Target, the addiction module antitoxin RelB from Candidatus Peregrinibacteria: MAFRSSAKRDLARIARPLRRTILAACRDVFDDWAIGKPLRGPLSGYRMHRAGVYRILYAVRESASIEIVAIGHRKDIYERVTK

Starting binder, an 80-residue miniprotein: MSKIKRKRREFIKFIKKTLASDLSKELQKEVIEKAYKLPEVVEPEDVNEIFKAYEEDDGDGDQVIAHLYYLLGKLEKAEQ

Here is the predicted structure of the unmutated complex.
């Protein structure tokens, strides 16, 4: 299981009760990377998994290893990751 | 040149207003249609990518939102 530095910072900003829920959703991605949707265009190569109003963006590397790239509210995350 | 800069500024304002709102399927379609009418401001290839994202039938607009932020960045750079 790997979190990019940006995703670790994202998690640290999230209140503890919600953080547990989001980590459980991250675990589901690690158990089966195919549960998220592939993204297109500027985010091509990433997949997105929903956790309520939050989004978990991740990449699938060689040998199906997974890196969580960003975690954020649907209203905020896409501005951050398309800069 | 002045005319193109004015059209770009107006379209940037429109995209920002759109992103601040609830991005309904109807509004997504409106943005795409306006973009296709402005080939001197927005390259058709970029609009095609947004249209493909719109055609994905999930209804939440995540991919359109991501493309609009990307397009906004390109347009703001062109304002320099």
């Amino acid at each position: 299981m790997a979190f990019r530095s940006s995703a670790k910072r994202d998690l640290a900003r999230i209140a503890r009760p919600l953080r547990r829920t989001i980590l459980a959703a991250c675990r589901d991605v690690f158990d089966d990377w195919a549960i998220g949707k592939p993204l297109r265009g500027p985010l091509s190569g990433y997949r997105m998994h929903r956790a309520g109003v939050y989004r978990i963006l991740y990449a699938v590397r060689e040998s199906a290893s997974i890196e969580i790239v960003a975690i954020g509210h649907r209203k905020d995350i896409y501005e951050r990751v398309t800069k | 040149m002045s005319k193109i800069k004015r059209k770009r500024r107006e379209f940037i304002k429109f995209i920002k207003k759109t992103l601040a709102s609830d991005l309904s399927k109807e509004l997504q379609k409106e943005v795409i249609e306006k973009a296709y009418k402005l080939p001197e401001v927005v390259e058709p290839e970029d609009v095609n990518e947004i249209f493909k994202a719109y055609e994905e039938d999930d209804g939440d607009g995540d991919q359109v939102i991501a493309h609009l932020y990307y397009l906004l960045g390109k347009l703001e750079k062109a304002e320099q």

The target site combines basic residues (Lys37, Arg40, Arg50, Arg55) with a largely nonpolar surface around Pro42, Met48 and Tyr78. The binder meets it with helix 3, helix 4 and the loop between them. Every structure and binding outcome here is computed; nothing is measured. Each step changes the parent, the best design so far.

## Step 1: E56M

Binder Glu56, in helix 3, forms a salt bridge with target Arg40 and packs against it. What does methionine do here?

Prediction: The variant scores level with the parent, which stays. Met56 keeps the packing without the charge, suggesting this salt bridge is dispensable.

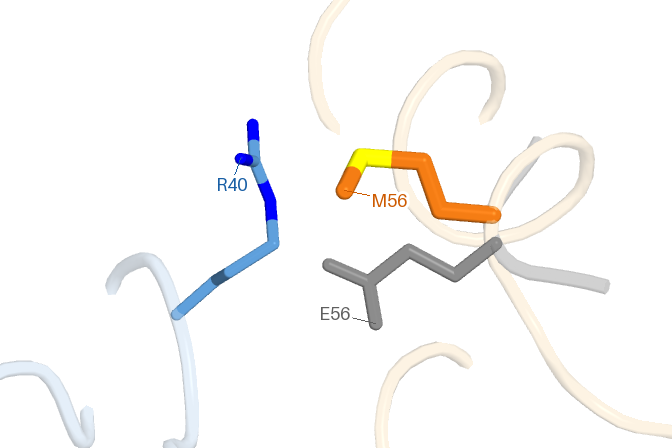
E56M beside Arg40, with the old side chain gray, the new one orange and target residues blue. Throughout, dashed lines are the polar contacts of just the one model drawn; the text counts only contacts that most of the models share.

## Step 2: Y70A/G73N

In binder helix 4, Tyr70 rests on target Pro42, while Gly73 makes no lasting contact. How does changing both fare?

Prediction: The modelled interface improves, and this becomes the parent. Ala70 still touches Pro42, and Asn73 hydrogen-bonds to the target's Thr82 backbone. Binder Tyr69 gains Thr82 and binder Asp22 pairs with target Lys75, though some packing on Arg40 goes. The added contacts may explain the gain, but neither change is isolated.

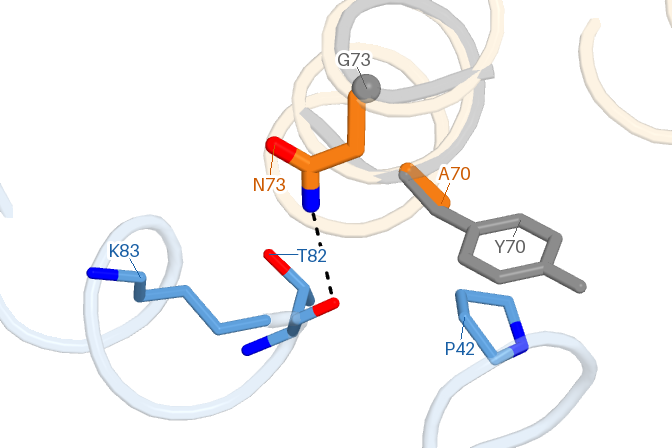
Y70A/G73N with target Pro42, Thr82 and Lys83.

## Step 3: Q63I/N73Q

Binder Gln63, in helix 4, hydrogen-bonds to the backbone of target Pro38 and Arg40 and touches Leu39; Asn73 bonds to Thr82. What follows from isoleucine and glutamine, respectively?

Prediction: Binding is predicted to be much weaker, with no reliable bound arrangement. Isoleucine's side chain cannot hydrogen-bond, and glutamine may overreach; either could be responsible.

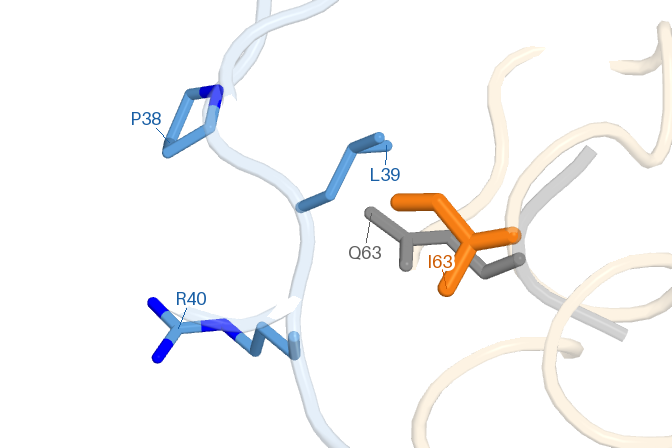
Q63I with target Pro38, Leu39 and Arg40.

## Step 4: I65G

Binder Ile65, in helix 4, lies against target Tyr78. What is glycine's effect?

Prediction: The variant scores far below the parent and has no dependable placement. Glycine removes the nonpolar contact and probably loosens the helix.

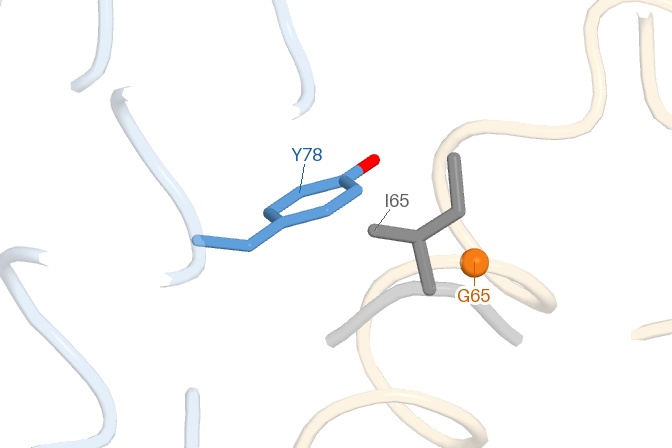
I65G beside target Tyr78.

## Step 5: D60Y

Asp60, in the binder loop, packs on target Arg50 and forms salt bridges with Arg50 and Arg55. How does tyrosine compare?

Prediction: The change is predicted to improve binding and is carried forward. Tyr60 packs on Arg50 without the salt bridges, while binder Gln63 loses Leu39. An aromatic ring may suit arginine's flat, charged end while costing less to remove from water.

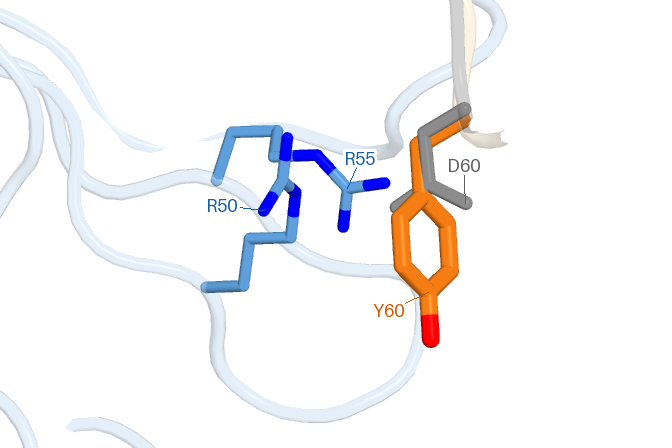
D60Y with target Arg50 and Arg55.

## Step 6: Q63N/Y69G

Binder Gln63 touches target Arg40 and bonds to its backbone; Tyr69, also in helix 4, covers Tyr78, Glu79 and Thr82. What happens when both shrink?

Prediction: The modelled interface deteriorates sharply, leaving no convincing complex. Asparagine may fall short of the backbone, and glycine offers no side chain to pack, but their effects cannot be separated.

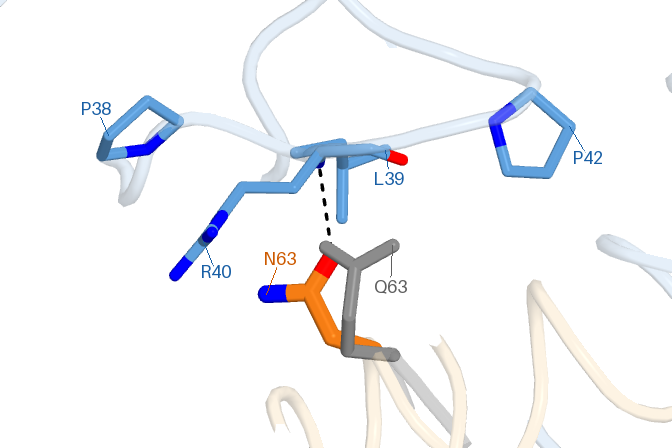
Q63N with target Pro38, Leu39, Arg40 and Pro42.

## Step 7: Y60S

Binder Tyr60 leans on target Arg50. How does serine fare there?

Prediction: The variant is predicted to bind far more weakly, and its position is uncertain. Serine has neither tyrosine's ring nor aspartate's charge, so it probably offers Arg50 too little.

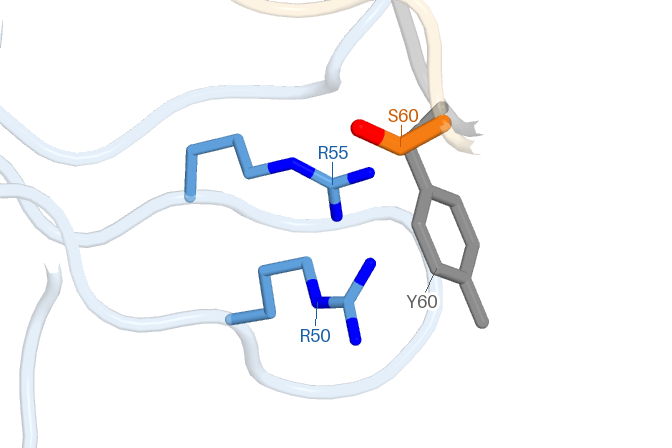
Y60S with target Arg50 and Arg55.

## Step 8: Y60D/N73Y

Binder Tyr60 contacts target Arg50, and Asn73 the Thr82 backbone. What if aspartate returns to 60 and tyrosine takes 73?

Prediction: The pair scores well below the parent. Asp60 regains its salt bridges and makes a backbone hydrogen bond to target Arg74, but Tyr73 finds no stable partner, and binder Asp62 loses its bridge to Arg50. Undoing step 5 probably costs something, as may losing the Thr82 bond.

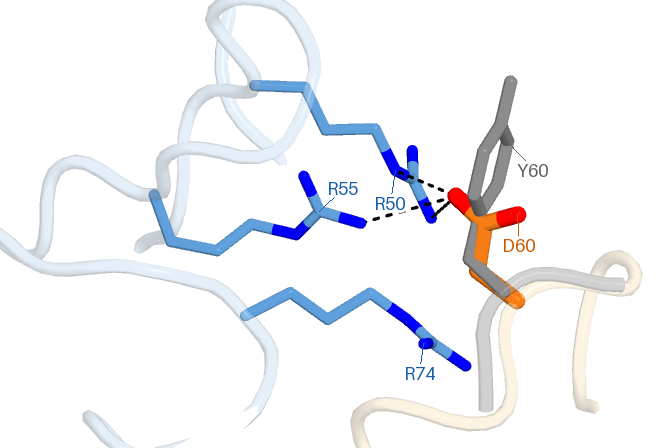
Y60D with target Arg50, Arg55 and Arg74.

## Step 9: Y69G

Binder Tyr69 spans target Tyr78, Glu79 and Thr82. What does glycine do on its own?

Prediction: The change is predicted to impair binding severely. Gly69 only grazes Glu79 and Thr82. Binder Ala70 and Asn73 add contacts with that target helix, but these apparently cannot replace the ring.

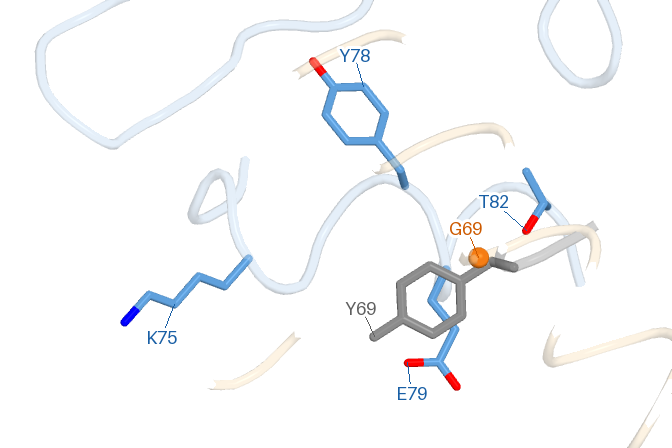
Y69G with target Lys75, Tyr78, Glu79 and Thr82.

## Step 10: Y69M

How does methionine compare with binder Tyr69 against the same target residues?

Prediction: The variant scores far lower, with no trustworthy binding mode. A flexible nonpolar chain seems a poor substitute for a broad, rigid ring.

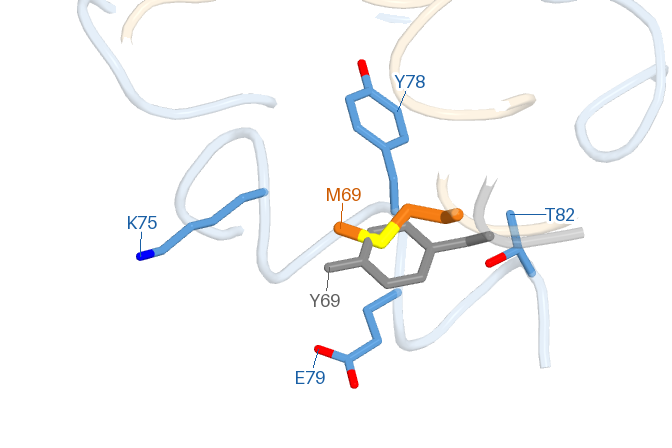
Y69M with target Lys75, Tyr78, Glu79 and Thr82.

## Step 11: D58Y/D62E

Asp58, in the binder loop, pairs with target Lys37 and Arg50. Asp62, in helix 4, pairs with Arg50 and Arg55, touches Met48 and hydrogen-bonds to Tyr78. What do tyrosine and glutamate bring?

Prediction: The modelled interface deteriorates greatly, and no clear complex emerges. Removing one charge or displacing the other could disrupt this network.

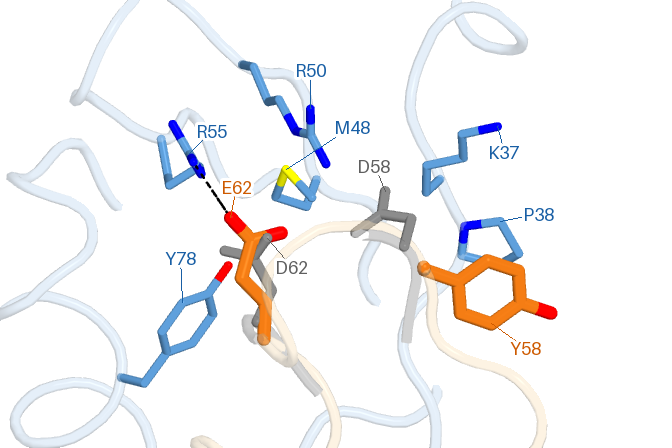
D58Y/D62E with target Lys37, Arg50, Arg55 and Tyr78.

## Step 12: A66V/L72K

In binder helix 4, Ala66 touches target Leu43 and Tyr78, while Leu72 has no regular target partner. What comes of valine and lysine?

Prediction: The variant is predicted to bind more tightly and becomes the parent. Val66 keeps alanine's contacts and adds Pro42, which binder His67 releases; Lys72 stays off the target. Fuller nonpolar packing is plausible, though Lys72 could contribute indirectly.

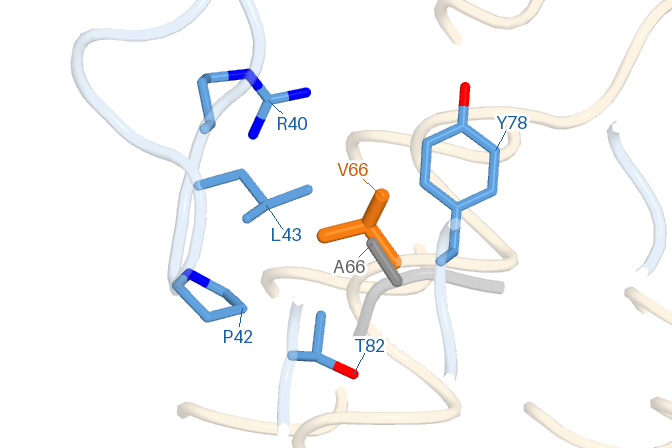
A66V with target Pro42, Leu43 and Tyr78.

## Step 13: D58Y

Binder Asp58 bridges target Lys37 and Arg50. What does tyrosine do here alone?

Prediction: The variant falls far below the parent in score and cannot be placed reliably. Unlike position 60, this spot seems to need its negative charge or compact size.

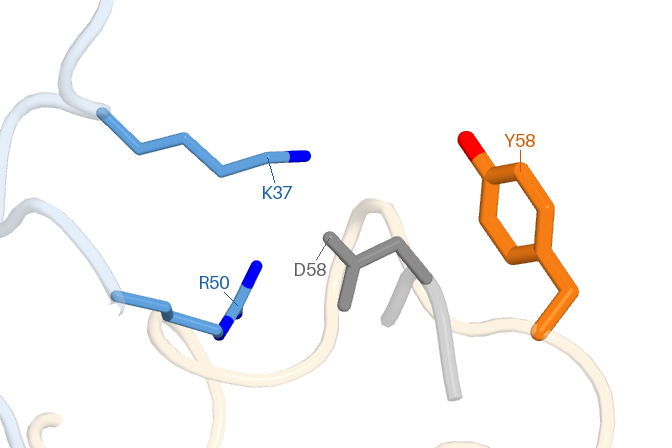
D58Y laid onto the earlier design's pose, with target Lys37 and Arg50.

## Step 14: I65G

Binder Ile65 still contacts target Tyr78. How does glycine fare with Val66 next door?

Prediction: It is predicted to impair binding, though less than in step 4. Gly65 loses Tyr78, while binder Tyr69 gains a hydrogen bond to the target's Lys75 backbone. The changes adopted since then may cushion the loss.

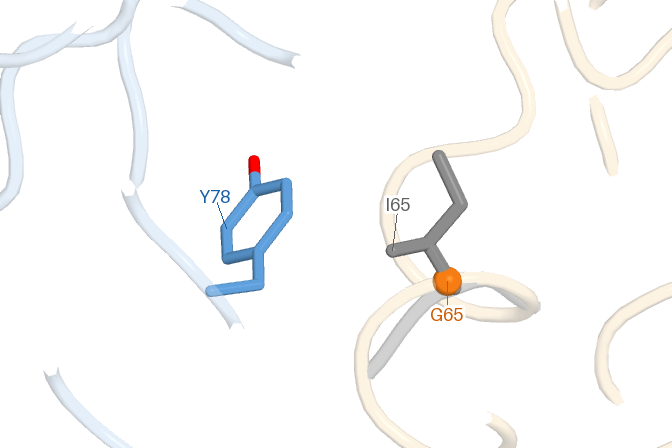
I65G next to target Tyr78.

## Step 15: I65G/A70W

Binder Ile65 meets target Tyr78, and Ala70 meets Pro42. What results from glycine plus tryptophan?

Prediction: The modelled interface deteriorates drastically, with no settled arrangement. I65G alone costs less, so Trp70 probably adds harm, perhaps by crowding Pro42.

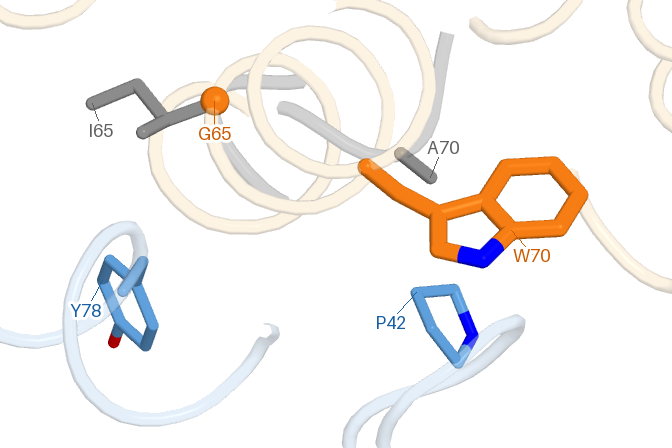
I65G/A70W with target Pro42 and Tyr78.

## Step 16: Y60S/D62E

Binder Tyr60 rests on target Arg50, and Asp62 engages Met48, Arg50, Arg55 and Tyr78. How do serine and glutamate work together?

Prediction: They score much lower than the parent. Ser60 hydrogen-bonds to Arg50, while Glu62 loses that partner but keeps the others. Binder Glu49 also loses its bridge to Arg40. Given step 7, serine may explain much of the drop.

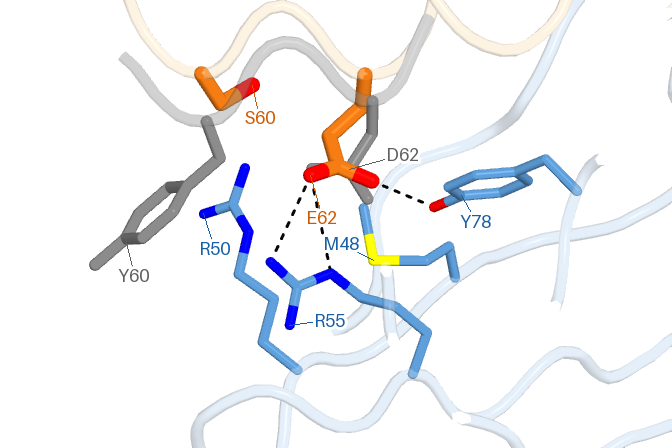
Y60S/D62E with target Met48, Arg50, Arg55 and Tyr78.

## Step 17: Q63N/I65G

Binder Gln63 bonds to the target's Arg40 backbone, and Ile65 touches Tyr78. What happens with asparagine and glycine?

Prediction: Binding is predicted to be far weaker, and no credible complex forms. The drop exceeds that of I65G alone, suggesting that glutamine's reach matters.

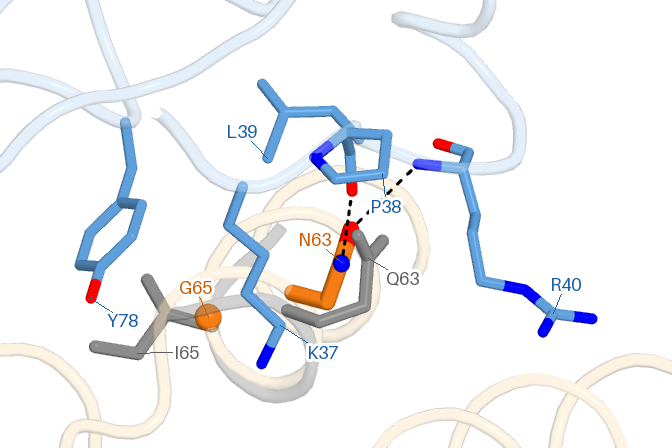
Q63N/I65G with target Pro38, Leu39, Arg40 and Tyr78.

## What the target wants

The best design, from step 12, carries D60Y/A66V/Y70A/L72K/G73N and scores far above the start, with a confidently modelled interface: MSKIKRKRREFIKFIKKTLASDLSKELQKEVIEKAYKLPEVVEPEDVNEIFKAYEEDDGYGDQVIVHLYALKNKLEKAEQ

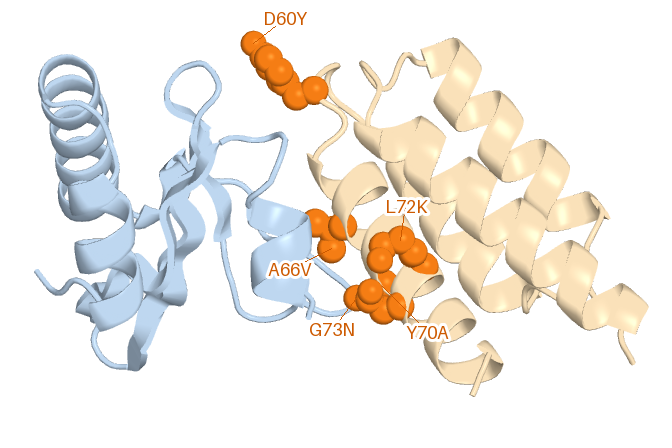
The final complex, with the target pale blue, the binder pale orange and side chains that differ from the start as orange spheres.

The predictions favor a binder helix that packs around target Tyr78 and Pro42, with isoleucine at 65 and an aromatic ring at 69. Valine at 66, alanine at 70 and asparagine at 73, which reaches the Thr82 backbone, also fit, although each arrives with another change.

Facing the basic patch, they favor aspartate at binder position 58 but tyrosine at 60. Asp62 and Gln63 look worth keeping for their salt bridges and hydrogen bonds, though neither is changed alone. The charge at 56 appears optional.

They weigh against glycine at 65 or 69, methionine at 69, serine at 60, tyrosine at 58 and, less certainly, tryptophan at 70 or larger residues at 73.